# Designing a Minibinder against a Campylobacter DUF3944 Protein

A surface that mixes oily and charged side chains poses a chemical problem: a binder must cover the hydrocarbon without stranding a charge away from water. The largely helical site on this DUF3944 domain-containing protein from Campylobacter presented such a mixture, with leucines and aromatic rings lying among acidic and basic residues. All structures and binding effects described here came from computer prediction, not from experiment.

Target sequence: MAYRYDKDLEFLKELSSPELDELVKILTHDKDGKVRFTEELTNNDLYKKHYPDHKEYIELILEEFQKFGGNSILNIFRGGGVLYNEILRDVAKKFDVKFDENESTNSIETSLLCKLIEEELKNSQDENTLRELVNIFELGISNINKQTVVMGLQSLIKIGGFKSYQIAVIVANQVMKFY

The starting binder had 66 residues and three helices: MSEEEFRRNLKLLFIFLAGLYNNDDDDDDGDDDGDFAEFFADASFREAFRKWLAPFFQEAAAEAAQ

The two are predicted to dock like this:
Amino acid sequence: MAYRYDKDLEFLKELSSPELDELVKILTHDKDGKVRFTEELTNNDLYKKHYPDHKEYIELILEEFQKFGGNSILNIFRGGGVLYNEILRDVAKKFDVKFDENESTNSIETSLLCKLIEEELKNSQDENTLRELVNIFELGISNINKQTVVMGLQSLIKIGGFKSYQIAVIVANQVMKFY
Amino acid sequence: MSEEEFRRNLKLLFIFLAGLYNNDDDDDDGDDDGDFAEFFADASFREAFRKWLAPFFQEAAAEAAQ
């Protein structure tokens, strides 16, 4: 199989080898740190020659990701793995994210981000964190609870722009502070 | 951070999630639906999230808190 061109994956070619390290690890090793039985990257001569300079074999990494996300029978019939949009849709469905068949990649990404934020805030029991989020993002909520804050943040994310990415970062940082 | 950089980092997050979610498991029948909370509770995901994402977004959070 070979890497199928994917405009959504091309940006990975711009990352440095240290920035790719965790992705390579996920594709090649299981949770126990052992090399995965079905992966083909670590046995490739180009990988062996250049490891850990992942940029030297970036298209092998992209190919492995595409095979990783696809159905084994369809991958053989197709002669390759699946594109990012197909993988994203499968992940979103498994996390119970709803979307239309004609929905754009960016829109599905936004919906999945909203789901991540909802799940992170469900685990928060700190009322001060919720009040801080309301204040920082100017949500205009009089009845502050997990539900109203989640709905407010999701509304800002769907509008888009700079506030949407700031919301993701600030929520992640607040959760990480407590753990 | 520009909106383009944020979208690229968001794609990287979802590529990482897809990798963790699909890591060498056989077909799961009926069990993996709605298991999102267990996925977030996974220590490997939390460490990876902290390691991969927080540095990329720290500048945006600092400017928002100004």

Each candidate was made from the best design so far, the incumbent, and compared with it. Substitutions always refer to the binder, and the residues they touched belong to the target.

## Candidate 1

The first candidate combined Met1→Val, Phe6→Trp and Phe40→Ile. The backbone of Met1 had hydrogen-bonded to target Tyr165, Phe6 had rested on Tyr165 and Ala168, and Phe40 on Leu116.

The bottom line was that predicted binding was essentially unaffected, and the starting design remained the incumbent. Val1 touched target Tyr165, Trp6 met Ser164 and Tyr165, and Ile40 reached Leu116 and Glu119. Binder Arg7 and Asn23 each lost an interaction, so gains and losses may have cancelled.

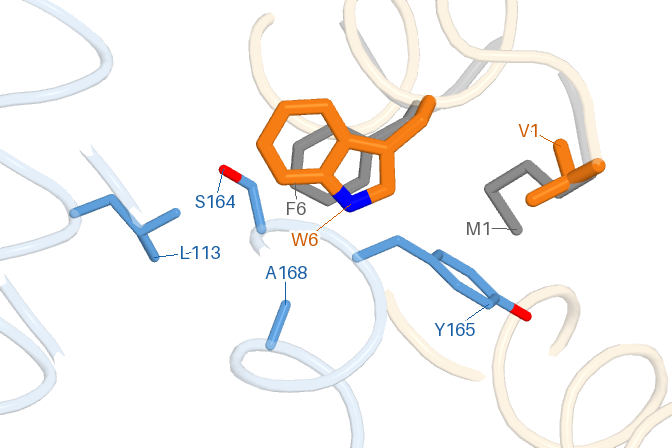
Phe6→Trp and Met1→Val near target Ser164, Tyr165 and Ala168, with old side chains gray, new ones orange and target residues blue. Dashes in these pictures mark polar contacts in a single prediction; the description keeps to bonds found in a majority of the models.

## Candidate 2

Asn23→Arg was paired with Asp26→Arg. Asn23, in the first helix, had touched target Phe68 and hydrogen-bonded to the backbone of His29. Asp26, in the following loop, had no lasting partner.

With both applied, contact with the target was predicted to strengthen, and this candidate became the incumbent. The binder shifted, with Arg23 lying along target Ile26, Asp30, Lys31 and Phe68, and Arg26 against Phe68. Arginine's long reach probably added enough contact to offset the positive charge of Arg26 approaching target Arg36.

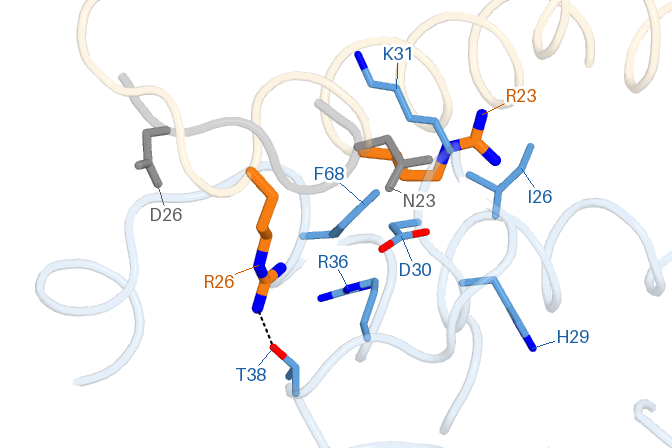
Asn23→Arg and Asp26→Arg beside target Ile26, Asp30, Lys31, Arg36 and Phe68.

## Candidate 3

Next came Phe6→Leu and Lys11→Phe. Phe6 had touched target Ser164 and Ala168, while Lys11 had lain against Phe11 and Tyr84 and formed salt bridges with Asp8 and Glu109.

The pair seemed to diminish predicted affinity severely and was rejected. No reliable binding geometry emerged. A phenyl ring cannot pair with carboxylates, which made the lost lysine a plausible cause, although the smaller residue at position 6 may have contributed.

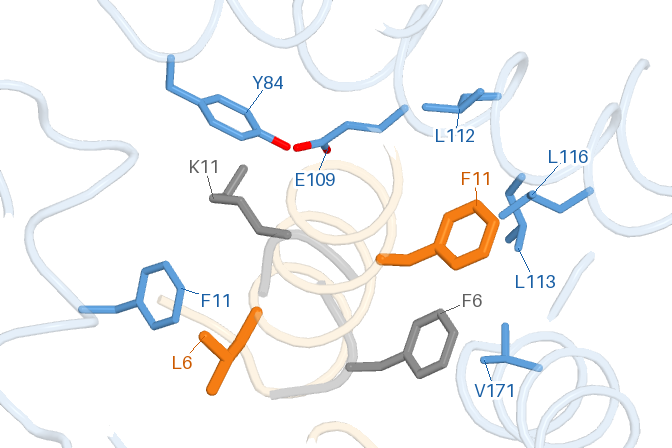
Lys11→Phe and Phe6→Leu, overlaid on the earlier design's pose, with target Phe11, Tyr84, Glu109 and Leu113.

## Candidate 4

This candidate carried Lys11→Glu, Phe14→Met and Arg46→Glu. Lys11 had bridged target Asp8 and Glu109. Phe14 had nestled among Leu88, Glu109, Leu112, Leu113 and Leu116, and Arg46 had only grazed Phe178 and Tyr179.

The verdict was much poorer predicted binding, so the incumbent stood. The binder could not be placed with confidence. Glutamate at position 11 would have faced like charges, a likely but unisolated cause.

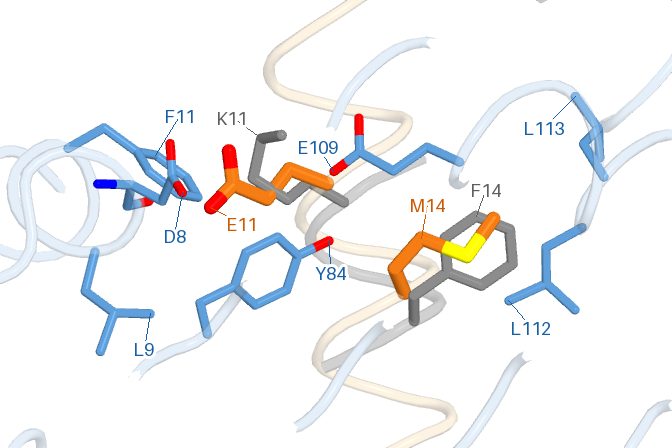
Phe14→Met and Lys11→Glu with target Asp8, Tyr84, Glu109, Leu112 and Leu113.

## Candidate 5

Leu12→Met accompanied Ala54→Ile. Leu12 had touched target Phe11 and Leu15, whereas Ala54, in the third helix, had made no steady contact.

With these applied, modelled binding persisted almost unchanged, and neither was retained. Met12 additionally reached target Leu12, and Ile54 found Met176. The extra hydrophobic contact evidently counted for little.

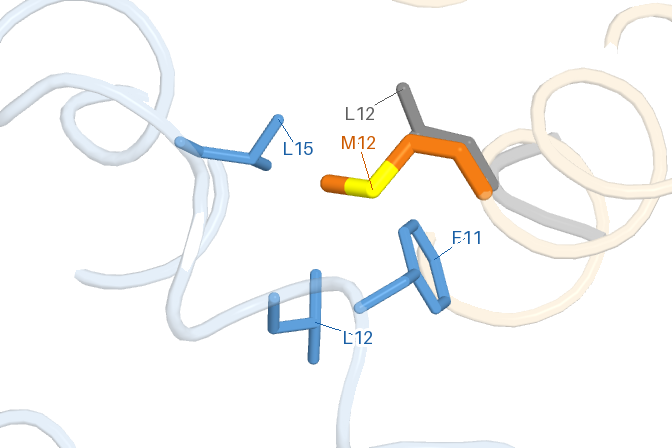
Leu12→Met beside target Phe11, Leu12 and Leu15.

## Candidate 6

The substitutions were Lys11→Arg, Phe14→Leu and Trp52→Phe. Lys11 had paired with target Asp8 and Glu109, Phe14 had occupied the leucine-rich patch around Leu112, and Trp52 had touched Glu19.

Together they seemed to enhance predicted affinity, producing a new incumbent. Arg11 kept both salt bridges and added a hydrogen bond to target Asn106, as suits a guanidinium group with several donors. The pose shifted: Leu14 touched only Glu109 and Leu112, binder Phe52 and Phe6 met target Leu113, and binder Asp27 paired with target Arg36. Richer polar bonding and the reseating could both have helped.

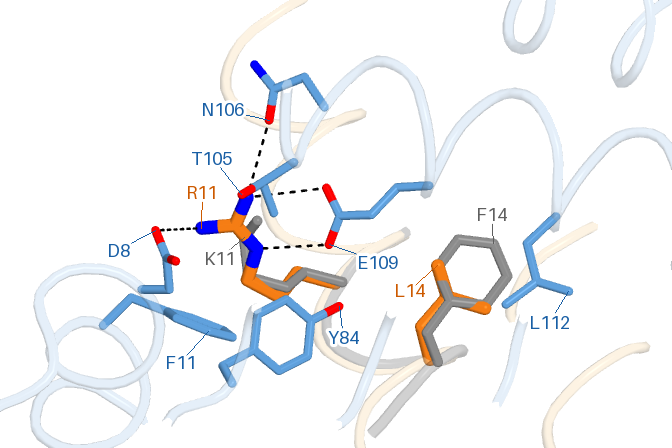
Lys11→Arg and Phe14→Leu with target Asp8, Tyr84, Asn106, Glu109 and Leu112.

## Candidate 7

Leu12→Phe, Phe16→Glu and Gly19→Ala all lay in the first helix. Leu12 had touched target Phe11 and Leu15, Phe16 had leaned on Glu22 and Ile26, and Gly19 had skimmed Ile26, Phe65 and Phe68.

On balance, predicted binding improved, and all three were carried forward. Phe12 covered target Phe11, Leu12 and Leu15, Ala19 rested on Phe65, and Glu16 scarcely met the target. Binder Ser44 gained contact with target Ile26, while binder Asp27 lost its salt bridge. Because methionine at position 12 had reached the same partners without evident benefit, any gain there presumably depended on the ring's shape. Alanine may also have steadied the helix.

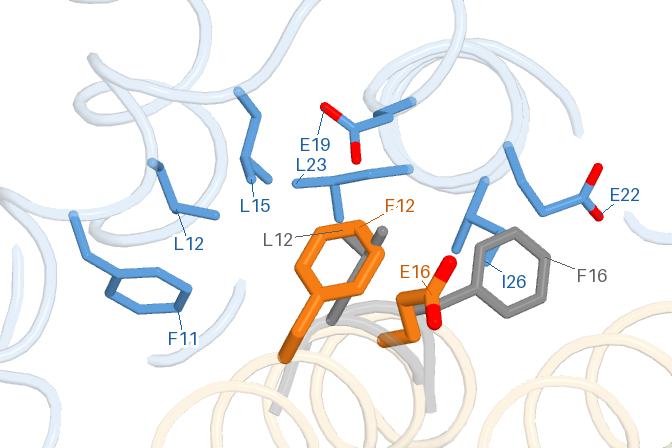
Leu12→Phe and Phe16→Glu with target Phe11, Leu12, Leu15, Glu22 and Ile26.

## Candidate 8

Ala19→Arg was combined with Phe45→Met and Leu53→Ala. Ala19 had sat against target Phe65, Phe45 against Leu116, and Leu53 at the fringe of Leu156.

With these in place, contact was expected to weaken greatly, and the candidate was discarded. Its position on the target was uncertain. Arginine may have been too large for the space that alanine occupied, while the other substitutions removed hydrophobic bulk from the third helix.

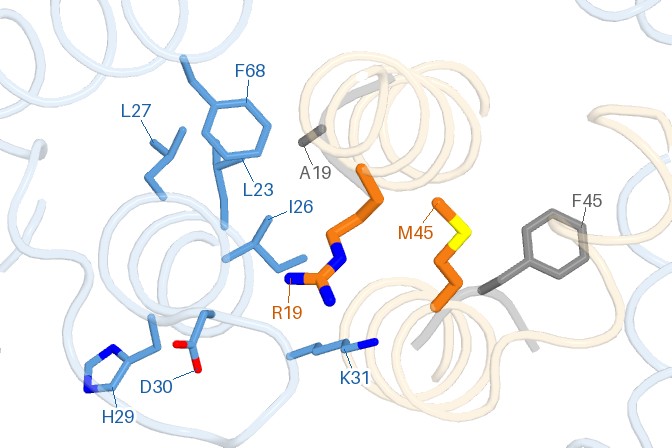
Ala19→Arg and Phe45→Met, with target Leu23, Ile26, Leu27 and Phe68.

## Candidate 9

Here the substitutions were Ile15→Leu, Ala19→Gly and Arg23→His. Ile15 had filled a pocket of target Leu9, Phe11, Leu12, Leu23, Phe65 and Tyr84. Ala19 had touched Phe65, and Arg23 had lain along Asp30 and Lys31, hydrogen-bonding to the His29 backbone.

The set seemed to cut predicted affinity sharply and was not kept. No dependable complex was obtained. Earlier incumbents had tolerated Gly19, so suspicion fell more on leucine's different branching or histidine's shorter reach.

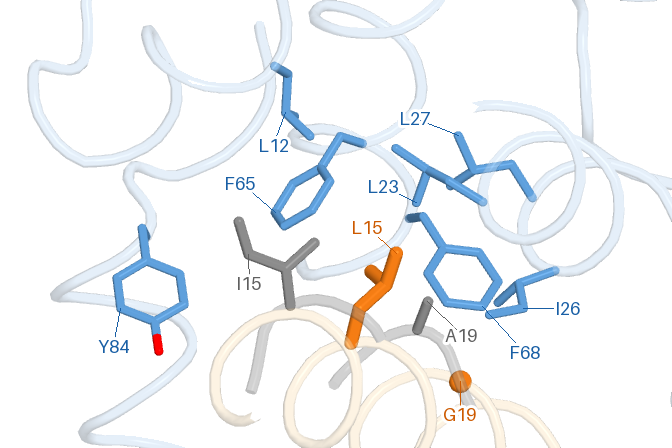
Ile15→Leu and Ala19→Gly among target Leu12, Leu23, Phe65 and Tyr84.

## Candidate 10

Asn22→Gly was tried with Asp27→Glu. Asn22 had touched target Phe68, and Asp27 had no persistent partner in this incumbent.

The net result was little change in predicted binding, and the incumbent stayed. The Gly22 backbone hydrogen-bonded to target Arg36, Gly70 and Ser72, while Glu27 remained free. Binder Ala18, Ala19 and Asp24 also gained interactions. New hydrogen bonds replace bonds to water, which may explain why they brought no clear benefit.

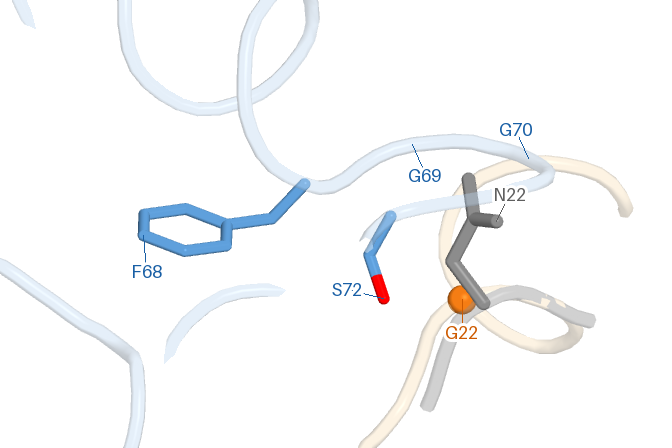
Asn22→Gly beside target Phe68, Gly69, Gly70 and Ser72.

## Candidate 11

Asn22→Ser came with Phe45→Glu. The old residues had touched target Phe68 and Leu116, respectively.

Once both were applied, modelled binding weakened greatly, and they were dropped. Ser22 touched target Gly69 and hydrogen-bonded to the Phe68 backbone, but Glu45 found no stable partner. In the shifted pose, binder Leu17 left target Phe95, and binder Phe6 exchanged Ile159 and Gly160 for Tyr165. Since position 22 had accepted glycine, replacing the ring beside target Leu116 with a charge was the likelier cause.

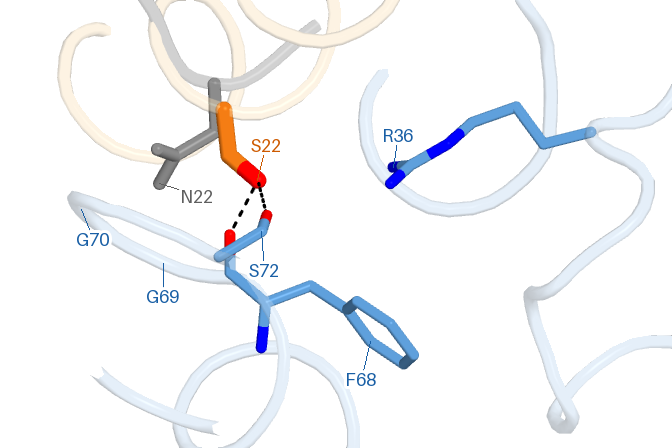
Asn22→Ser with target Arg36, Phe68, Gly69 and Gly70.

## Candidate 12

This candidate joined Leu14→Pro, Arg23→Asp and Phe40→Leu. Leu14 had touched target Glu109 and Leu112, Arg23 the loop from His29 to Lys31, and Phe40 both Leu116 and Glu119.

The combination seemed to lower predicted affinity drastically and was rejected. The binder adopted a different pose, with Pro14 against target Tyr84, Leu88 and Val91, Asp23 salt-bridged to Arg36, and Leu40 on Phe95 and Glu119. Proline lacks the amide hydrogen that a helix needs, so distortion of the first helix may have outweighed the new salt bridge.

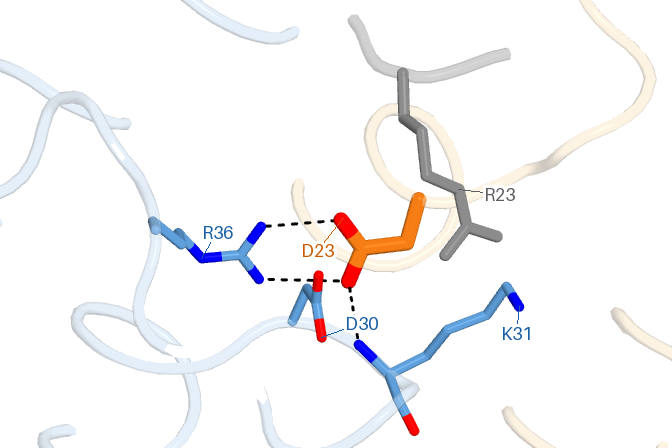
Arg23→Asp near target Asp30, Lys31 and Arg36, with the old binder overlaid on the new pose.

## Candidate 13

Leu10→Lys, Ile15→Phe and Leu17→Phe altered the first helix. Leu10 had touched target Glu109 and Leu113, Ile15 the pocket beside Phe65 and Tyr84, and Leu17 the side chains of Val91, Phe95 and Leu116.

The bottom line was far poorer predicted binding, leaving the incumbent in place. No trustworthy pose was found. The larger rings may have crowded occupied spaces, and lysine would have brought a charge beside target Leu113.

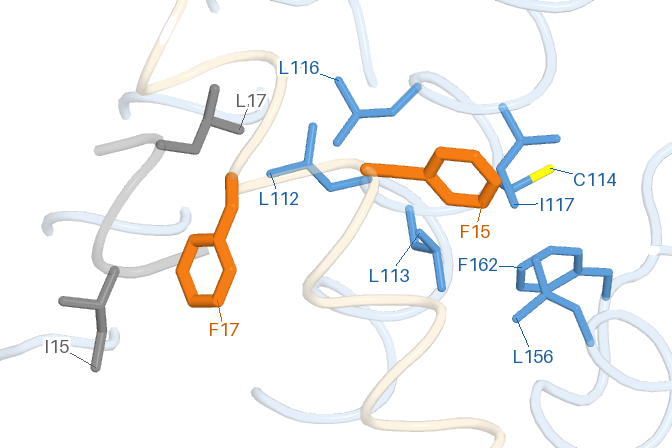
Ile15→Phe and Leu17→Phe, overlaid on the earlier design's pose, with target Leu112, Leu113, Leu116 and Ile117.

## Candidate 14

Leu14→Val was paired with Phe36→Trp. Leu14 had met target Glu109 and Leu112, and Phe36, in the second helix, had touched Phe95, Lys115 and Glu119.

With both applied, binding was expected to stay about the same, and neither was adopted. Val14 touched target Tyr84 and Leu112, and Trp36 added Leu116 to the former partners. Binder Phe57 gained target Ile141, while binder Phe49 lost Glu120. Both substituted positions apparently allowed some variation in hydrophobic size.

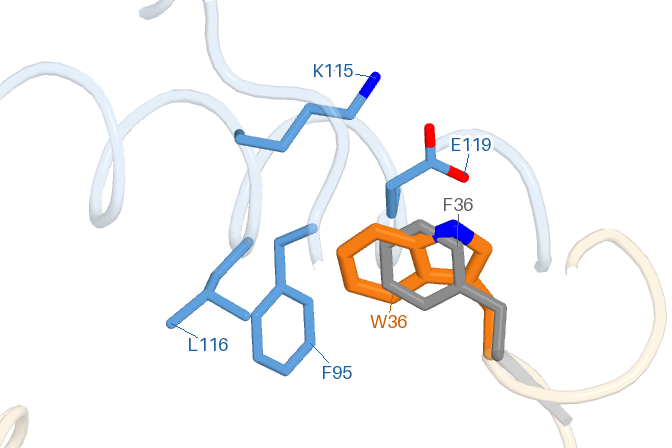
Phe36→Trp against target Phe95, Lys115, Leu116 and Glu119.

## Candidate 15

The next set was Glu3→Ile, Phe6→Ile and Ala54→Leu. Glu3 had brushed target Ile159, Phe6 had touched Leu113, Ile159 and Gly160, and Ala54 had no regular partner.

These seemed to diminish predicted affinity greatly and were set aside. The docking was unreliable. Position 6 had tolerated tryptophan, whereas both candidates with an aliphatic residue there fared badly, suggesting a preference for a ring without isolating it.

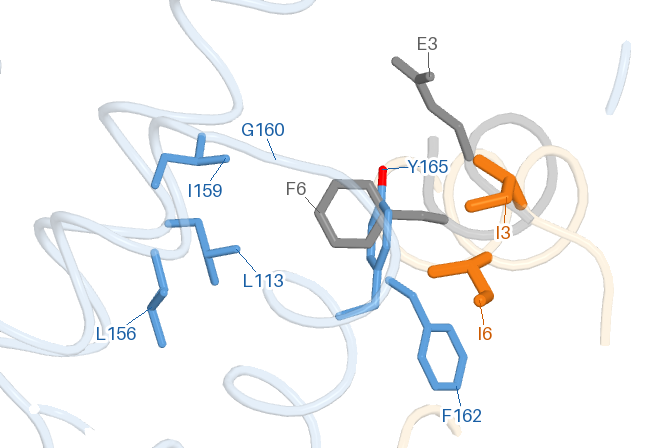
Phe6→Ile and Glu3→Ile with target Leu113, Ile159, Gly160 and Tyr165.

## Candidate 16

Ile15→Ala accompanied Tyr21→Arg. Ile15 had occupied the hydrophobic pocket bounded by target Phe11, Leu23, Phe65 and Tyr84, and Tyr21 had lain against Lys94.

The outcome was much poorer predicted binding, and the incumbent was kept. The complex had no well-defined arrangement. Alanine would probably have left the pocket underfilled, and arginine would have set a positive charge near target Lys94.

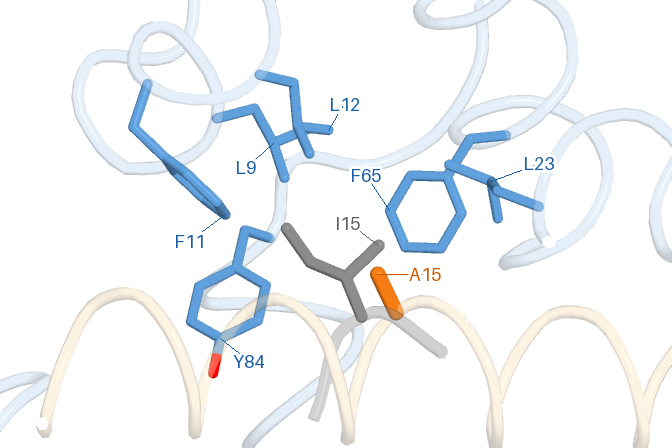
Ile15→Ala among target Leu9, Phe11, Leu12, Leu23, Phe65 and Tyr84.

## Candidate 17

Leu14→Lys was combined with Asn22→His. Leu14 had touched target Glu109 and Leu112, and Asn22 had touched Phe68.

With this pair applied, contact was predicted to weaken severely, so it was not retained. No convincing placement resulted. Despite the nearby target Glu109, lysine may have been costly to bury among leucines, though histidine's share was unknown.

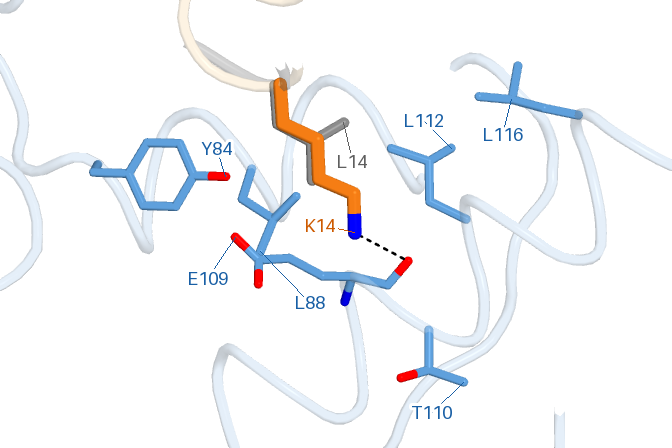
Leu14→Lys with target Tyr84, Leu88, Glu109 and Leu112.

## Candidate 18

The substitutions were Asp25→Tyr, Asp27→Glu and Phe57→Lys. Neither aspartate had held a steady contact, while Phe57 had rested on target Val149, Gly152 and Leu153.

The trio seemed to enhance predicted affinity and became the incumbent. Tyr25 and Glu27 had no lasting partners, and Lys57 lay against target Met176. As the pose shifted, binder Asp24 met target Lys31, binder Arg26 hydrogen-bonded to the Gly69 backbone, and binder Asp32 paired with Lys94. Binder Phe6 left target Ile159 and Gly160, and binder Arg7 left Asn106. The substituted residues' own contacts did not explain the gain, which may have come from the repositioning.

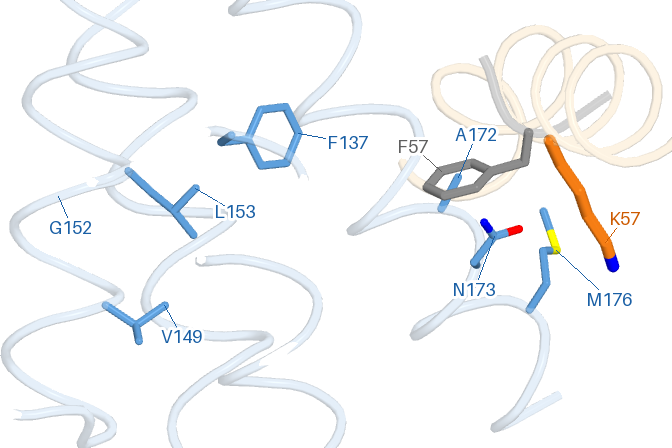
Phe57→Lys with target Val149, Gly152, Leu153 and Met176.

## The resulting design

Candidate 18 was the best overall, with a confidently modelled interface and far better predicted binding than the start. It accumulated the substitutions of candidates 2, 6, 7 and 18.

Final sequence: MSEEEFRRNLRFLLIELAALYNRDYREDDGDDDGDFAEFFADASFREAFRKFLAPFKQEAAAEAAQ

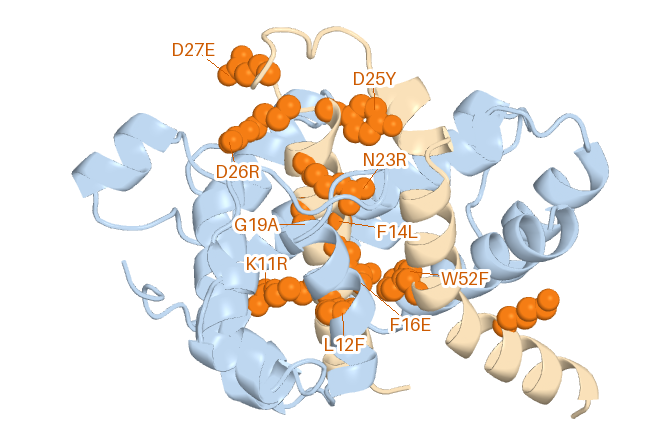
The whole final complex, with the target pale blue, the binder pale orange and side chains that differ from the start as orange spheres.

## What the predictions favored

Because substitutions came in groups, these preferences were inferences. The binder's first helix carried the center of the interface. The predictions favored a positive residue at position 11, with arginine in the best design, facing target Asp8 and Glu109. They favored isoleucine at 15 in the pocket beside target Phe65 and Tyr84, since every candidate replacing it fared much worse. Position 14 suited a hydrophobic residue such as leucine or valine, positions 6 and 12 an aromatic ring, and position 19 a small side chain.

Farther along the binder, the favored design placed arginines at 23 and 26 against the target's His29–Lys31 loop and Phe68 region. Phenylalanines at 36, 39, 40, 45 and 49 joined Leu17 in covering the surface around target Phe95 and Leu116, while the third helix also reached Tyr165 and Met176.

The predictions disfavored candidates that removed the positive charge at binder position 11, put proline or lysine at 14, resized 15, crowded 19 or gave up the ring at 6 or 45. Additional contacts alone often brought no predicted gain, and what appeared to matter was a match of shape and charge.